Q: The target is an AsnC family protein from Jannaschia: MNCVFVQIRCKPATAYKVAEAIALREIHSELYSTSGEYDLLVKLYIPKDKDVGLYINDNLLDIEGIERTLTTLTFRTF

The starting binder is a nanobody, numbered sequentially along its chain: DVQLVESGGGLVQAGGSLRVSCAASGRTFSIYSMGWFRQAPGKEREFVAAIIWSDGSTYYADSVKGRFTISRDSAKNTVYLQMNSLKPEDTAVYYCAAINDESKELLSQSGFYRYWGQGTQVTVSS

Predicted starting complex, target first:
């Protein structure tokens, strides 16, 4: 499994709906609302045989209300 | 949503130049970067160039550095790819793409691009 973090900026007044949609898809290991430039932080475990970009596009980014994301790939756990 | 429309492809002799354009329409405020990919017959789609919309920073594949220039016209939501010193190996369908993810290191990875144009054929004759 590859560990990936996605920060999500939502359209005004949509962060709860986006968070609910993510939770219903059951794709995340952790999901938080956050302060700052982004509204949500998602932790994902992605199968190593999957293209990370396509997985995120197919399972996350089609949710209505998402404006922008920042994806952080991880390489090593310490 | 975002629509991307390429134009300007065609046939050109080796050593020649060609400029392709990509116009974006729709919810363009969500675009972080626009770029170009190309796919030759029997080959995988490969990164060519990208430009970050907000600051104009540019990124190029090694195979096109010094020959190709990506630029933008933010008033028209349009990106250009000026291709100089063309080689037969540059023959491909050129695809415009847009990404709304802000990770600069992902600009070369086609899987992260959410919006794609239909492609425009560029053919370089020997």
């Amino acid at each position: 499994m590859n560990c990936v973090f996605v920060q999500i900026r939502c359209k005004p007044a949509t962060a709860y709906k986006v968070a609910e949609a993510i939770a219903l898809r059951e794709i995340h290991s952790e999901l938080y609302s956050t302060s700052g430039e982004y509204d949500l932080l998602v932790k994902l475990y992605i199968p190593k045989d999957k293209d990370v970009g396509l997985y995120i596009n197919d399972n996350l980014l089609d949710i209505e209300g998402i404006e922008r994301t920042l994806t952080t790939l991880t390489f090593r756990t310490f | 949503d975002v629509q991307l429309v390429e134009s300007g492809g065609g046939l050109v002799q080796a050593g020649g130049s060609l400029r392709v354009s990509c116009a974006a329409s729709g919810r363009t405020f969500s675009i972080y970067s626009m770029g170009w990919f190309r796919q030759a017959p029997g080959k995988e789609r490969e990164f060519v160039a990208a430009i970050i919309w907000s600051d104009g920073s540019t990124y190029y594949a090694d195979s096109v550095k010094g020959r190709f220039t990506i630029s933008r016209d933010s008033a028209k939501n349009t990106v250009y790819l000026q291709m100089n010193s063309l080689k037969p190996e540059d023959t491909a369908v050129y695809y415009c793409a847009a990404i709304n993810d802000e990770s600069k290191e992902l600009l070369s990875q086609s899987g992260f691009y959410r919006y794609w144009g239909q492609g425009t054929q560029v053919t370089v004759s020997s």

A: All structures and outcomes here are model predictions, not laboratory measurements.

Q: What does S103→D do in the binder's CDR3?

A: It is predicted to weaken binding sharply. Serine hydrogen-bonds to the backbone of target T71, whereas the aspartate mutant has no reliable pose. A negative side chain that cannot donate a hydrogen bond may suit this strand poorly.

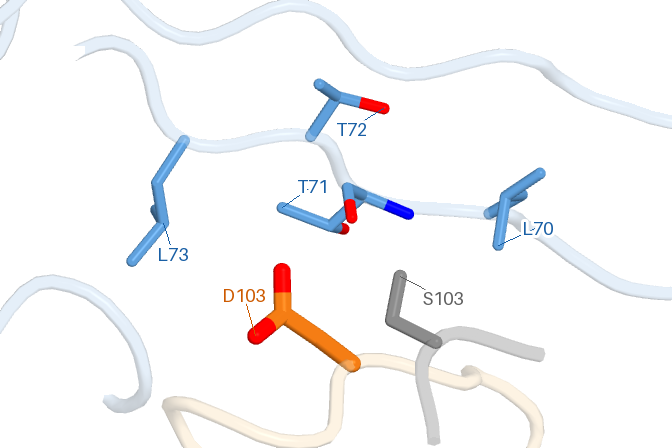
S103→D near target T71, with the old side chain gray, the new one orange and target residues blue. Throughout, dashed lines are the polar contacts of just the one model drawn; the text follows the consensus of the predictions, so the two can differ.

Q: And F112→H, further along CDR3?

A: That swap is computed to be unfavorable. Phenylalanine rests against target V52, G53 and T71, bridging a helix and a strand. Histidine retains only G53, so a smaller, more polar ring seems to fill the space less well.

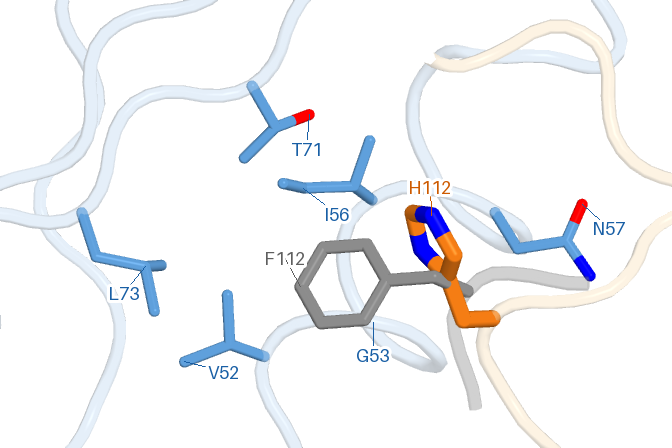
F112→H beside target V52, G53 and T71.

Q: How does N100→L in CDR3 fare?

A: It is predicted to strengthen binding, making this the best design so far. Leucine gives up asparagine's hydrogen bond to the backbone of target E67 but keeps the main-chain bond with T69. A nonpolar side chain may suit the neighborhood of target L61, though no new contact explains the gain.

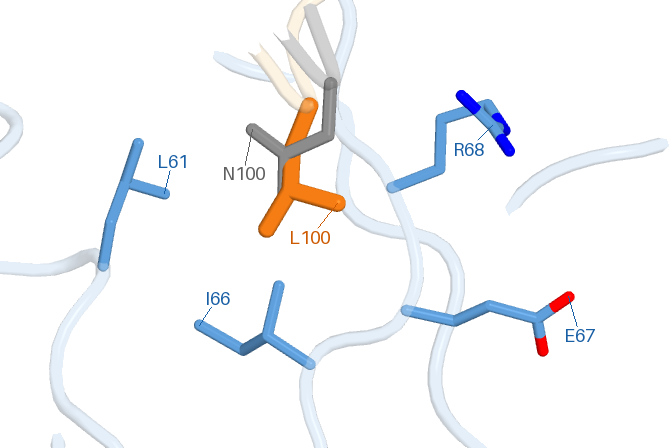
N100→L near target L61, E67 and R68.

Q: With L100 in place, what about Y32→F in CDR1?

A: Predicted binding is essentially unchanged, and the swap is not kept. Either ring only grazes target R68, so the hydroxyl appears to contribute little.

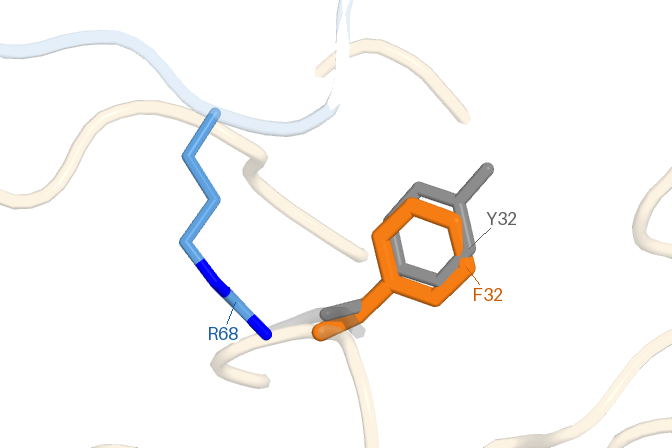
Y32→F beside target R68.

Q: What happens with D101→S in CDR3?

A: The computed effect is strongly unfavorable. Aspartate lies along target T69, L70 and T71, hydrogen-bonding to both threonines and to the T71 backbone. With serine, the binder has no dependable placement, probably because the shorter, neutral side chain cannot sustain that network.

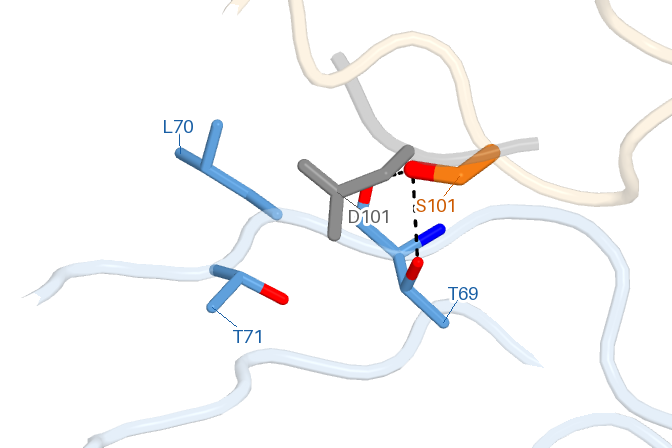
D101→S against target T69, L70 and T71.

Q: And G111→R, in the same loop?

A: Binding is predicted to weaken greatly. Glycine makes backbone hydrogen bonds with target L54 and N57. Arginine gains a salt bridge to D51 and touches G53, but loses the L54 bond, while binder L106, F112 and R114 all shed contacts. A side chain here seems to displace the loop from the helix.

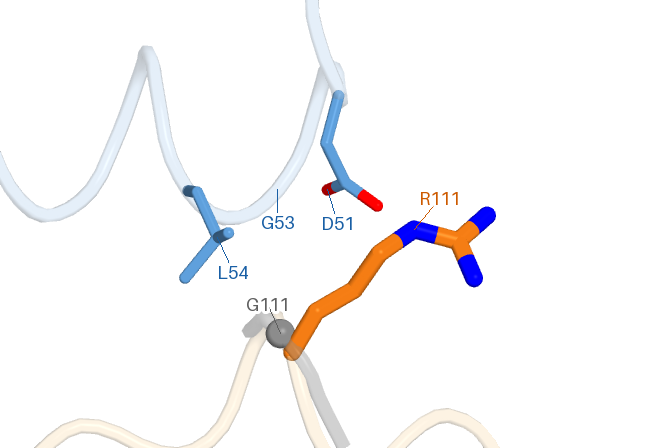
G111→R beside target D51, G53 and L54.

Q: What does F112→Y do?

A: It is computed to be highly unfavorable. Like histidine, tyrosine keeps target G53 but loses V52 and T71, and binder D101 stops packing against target L70 and T71. The site apparently has little tolerance for polar groups on the ring.

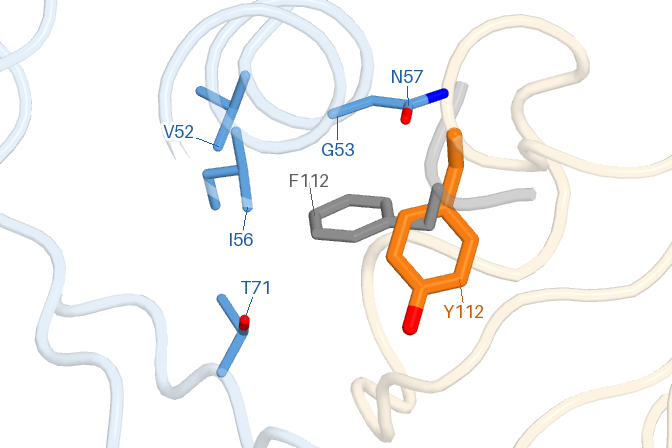
F112→Y near target V52, G53 and T71.

Q: How about R114→S, late in CDR3?

A: A large weakening of binding is predicted. Arginine's long side chain lies against target L61 and D62, while serine hydrogen-bonds to N57 instead. Binder G111 also loses its bond to target L54, and F112 its contact with V52, suggesting that arginine helps seat this whole stretch.

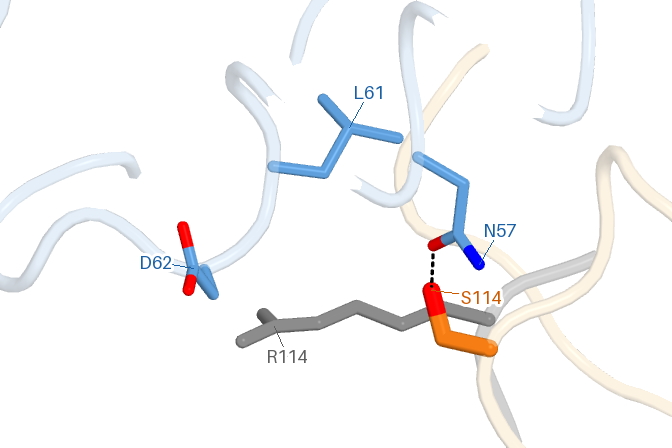
R114→S among target N57, L61 and D62.

Q: What comes of R27→K in CDR1?

A: The swap is computed to be neutral and is left behind. Arginine sits near the similarly charged target K11, and lysine has no persistent contact. Any repulsion there seems minor.

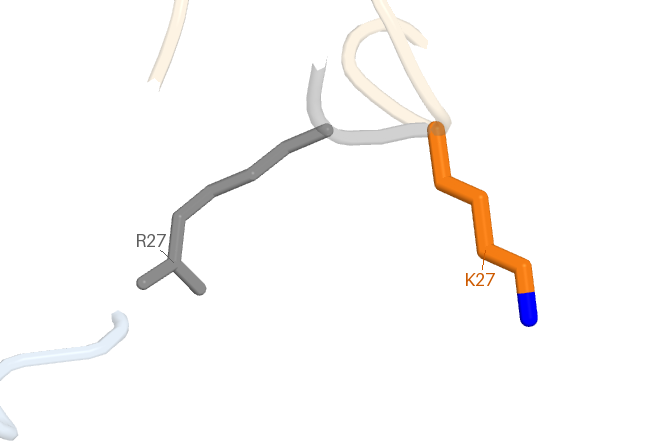
R27→K, with the old binder laid onto the new pose and no target residue close enough to draw.

Q: And L106→R/F112→Y together in CDR3?

A: The pair is predicted to weaken binding severely. Leucine had packed against target T71 and L73, and phenylalanine against V52, G53 and T71, but the mutant has no trustworthy pose. Charge may be unwelcome on this patch, although tyrosine alone is already very costly, so arginine's share is unknown.

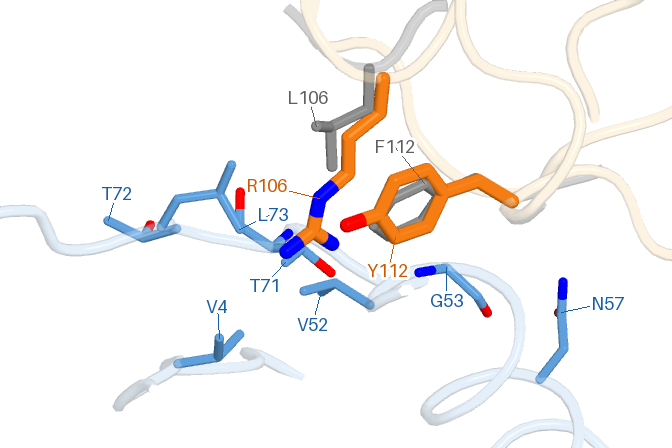
L106→R/F112→Y, laid onto the earlier design's pose near target V52, T71 and L73.

Q: What about L100→F?

A: This mutant is computed to be unfavorable. Both residues make the same main-chain bond with target T69, so the contacts do not explain the drop. Perhaps a rigid ring fits less well than leucine.

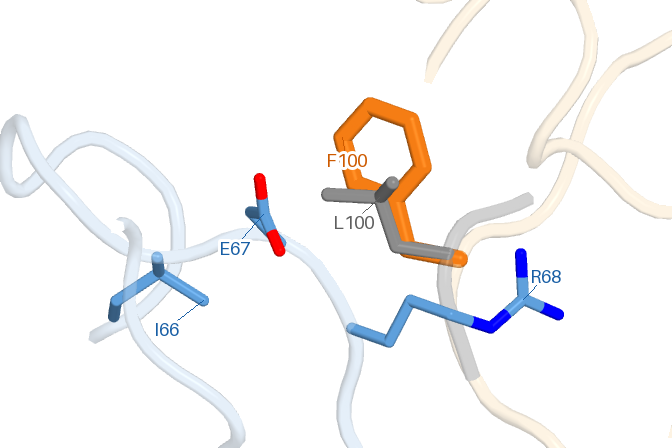
L100→F near target I66, E67 and R68.

Q: How does E102→G in CDR3 turn out?

A: It is predicted to weaken binding substantially. Glutamate packs and forms a salt bridge with target R68, and hydrogen-bonds to Y38. Glycine preserves only the main-chain bond with T69, which suggests that the acidic side chain is an anchor.

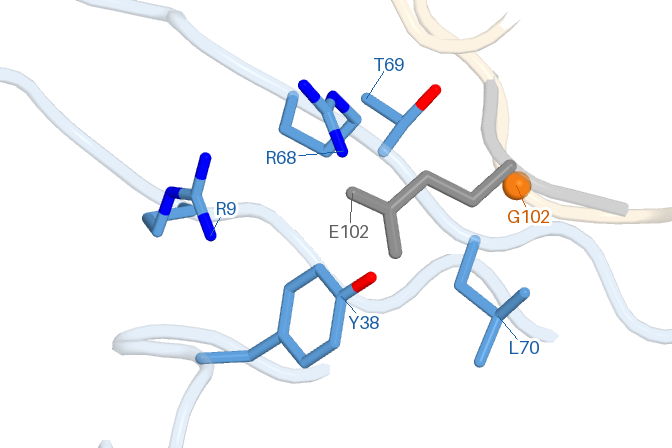
E102→G among target R9, Y38, R68 and T69.

Q: What about F29→S/Y32→F in CDR1?

A: The combination is computed to be favorable and becomes the best design so far. F29 had no lasting contact, but S29 bonds through its backbone to target R68, as does binder S30, and F32 now packs against that arginine. Binder L100 also settles against target L61 and T69. Y32→F alone was neutral, so serine may let the loop approach, but it is never tested by itself.

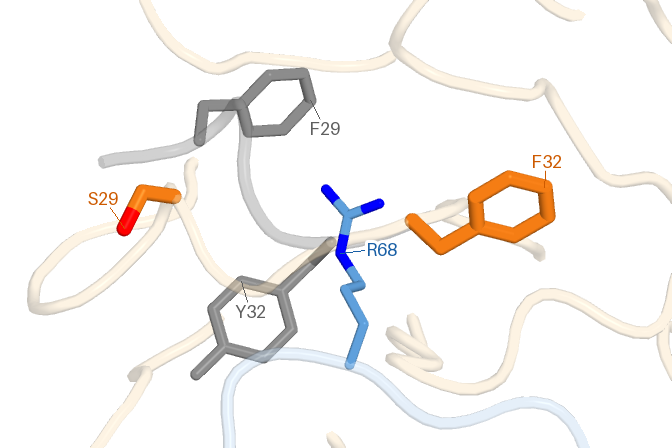
F29→S/Y32→F around target R68.

Q: On that background, what does S103→N do?

A: Binding is predicted to strengthen, so N103 joins the best design so far. Serine and asparagine both hydrogen-bond to the backbone of target T71, leaving the gain unexplained by contacts. Both are neutral and can donate a hydrogen bond, unlike aspartate, and the amide may offer better geometry.

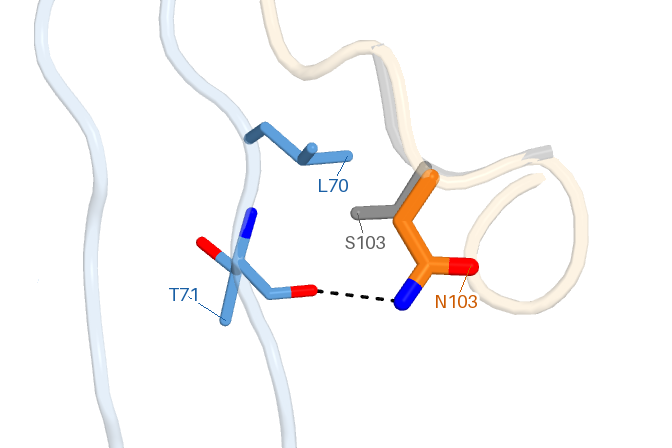
S103→N beside target L70 and T71.

Q: And G111→L?

A: The computed result is unfavorable. Leucine touches target D51 and G53 and keeps the N57 bond, but the L54 backbone bond disappears and binder F112 leaves target T71. Arginine did much the same, pointing to bulk as the shared problem.

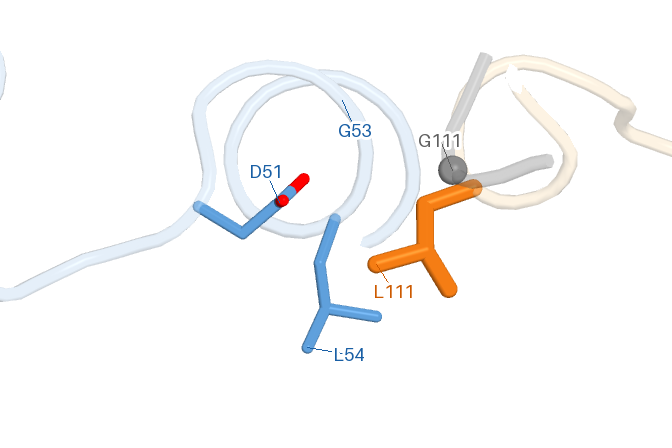
G111→L beside target D51, G53 and L54.

Q: How does S29→K/D101→W fare?

A: It is computed to be very unfavorable. Serine's backbone had bonded to target R68, and aspartate to T69 and T71, but the mutant has no convincing pose. Given D101→S, losing aspartate is the likelier cause, though the swaps cannot be separated.

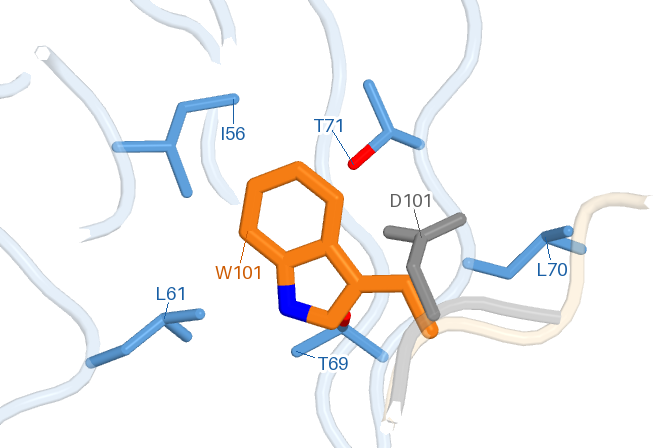
D101→W, laid onto the earlier design's pose near target T69, L70 and T71.

Q: What about E105→N in CDR3?

A: No real change in binding is predicted, and E105 stays. Neither residue holds a contact with the target, so this charge appears dispensable.

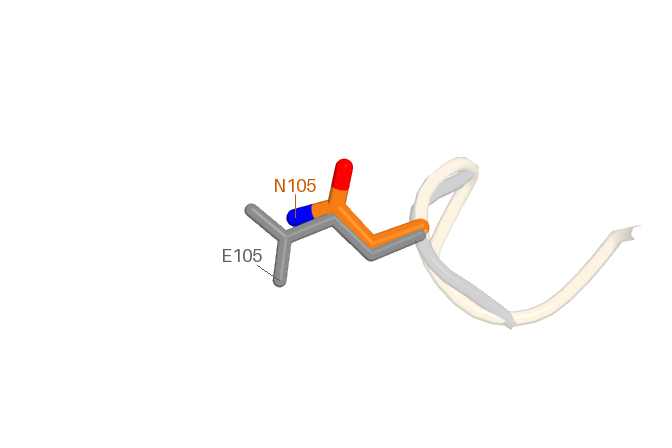
E105→N, with no target residue near enough to draw.

Q: And S30→Y/L100→D?

A: Together they are predicted to weaken binding. Tyrosine keeps the backbone bond to target R68 and adds packing and a hydrogen bond with E67. Aspartate keeps the T69 main-chain bond but loses leucine's packing against L61, R68 and T69. That loss may outweigh the gain, although neither swap is tested alone.

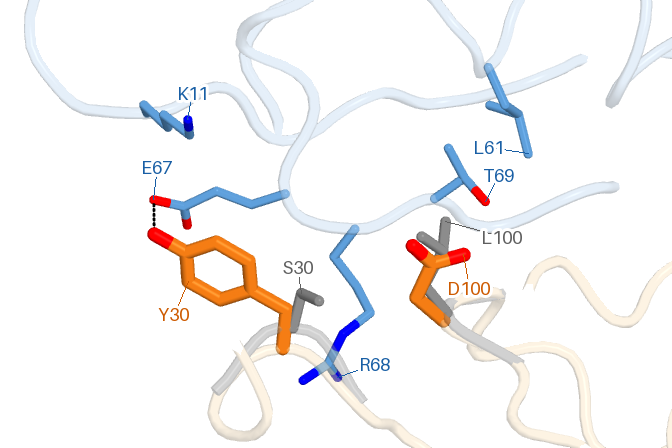
S30→Y/L100→D near target L61, E67, R68 and T69.

Q: What does M34→I in CDR1 do?

A: It is computed to make little difference and is not adopted. Neither side chain engages the target. Elsewhere, binder Y113 gains a backbone bond to target N57 while L100 loses contact with L61 and R68, changes that may offset each other.

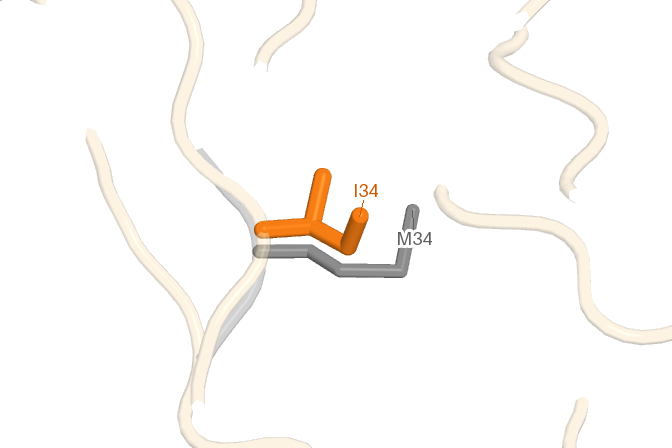
M34→I, with no target residue within drawing range.

Q: Which design is best overall?

A: The one carrying F29→S/Y32→F/N100→L/S103→N. It is predicted to bind far more strongly than the start, with a confidently modelled interface: DVQLVESGGGLVQAGGSLRVSCAASGRTSSIFSMGWFRQAPGKEREFVAAIIWSDGSTYYADSVKGRFTISRDSAKNTVYLQMNSLKPEDTAVYYCAAILDENKELLSQSGFYRYWGQGTQVTVSS

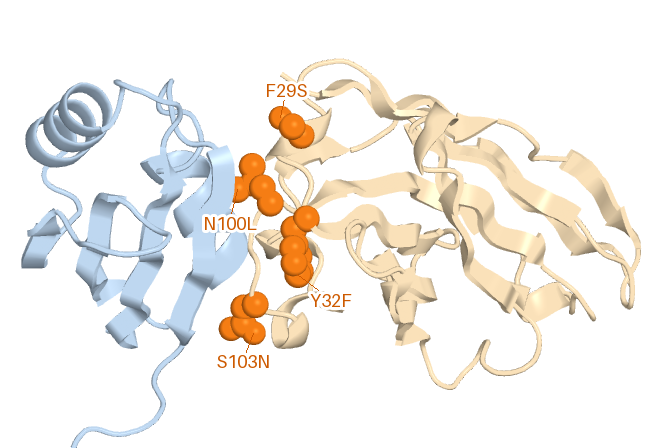
The final complex, with the target pale blue, the binder pale orange and side chains that differ from the start as orange spheres.

Q: What does this target want from a binder?

A: The predictions favor a CDR3 running along the target strand from R68 to T71. On the binder, that means leucine at 100 against target L61, aspartate at 101 bonding to T69 and T71, glutamate at 102 pairing with R9 and R68, and a neutral hydrogen-bond donor, preferably asparagine, at 103.

At the target helix, they favor binder G111 for close backbone contact and F112 as a nonpolar ring over V52 and G53. Binder L106 covers target T71, and the long R114 reaches L61 and D62. In CDR1, S29 with F32 suits target R68, while the swaps at binder positions 27, 34 and 105 matter little.

The predictions argue against replacing binder D101, trimming E102 or R114, or placing an aromatic ring at 100, an acid at 103, bulk at 111 or a polar ring at 112. A new side-chain contact seems a poor trade when it disturbs these anchors.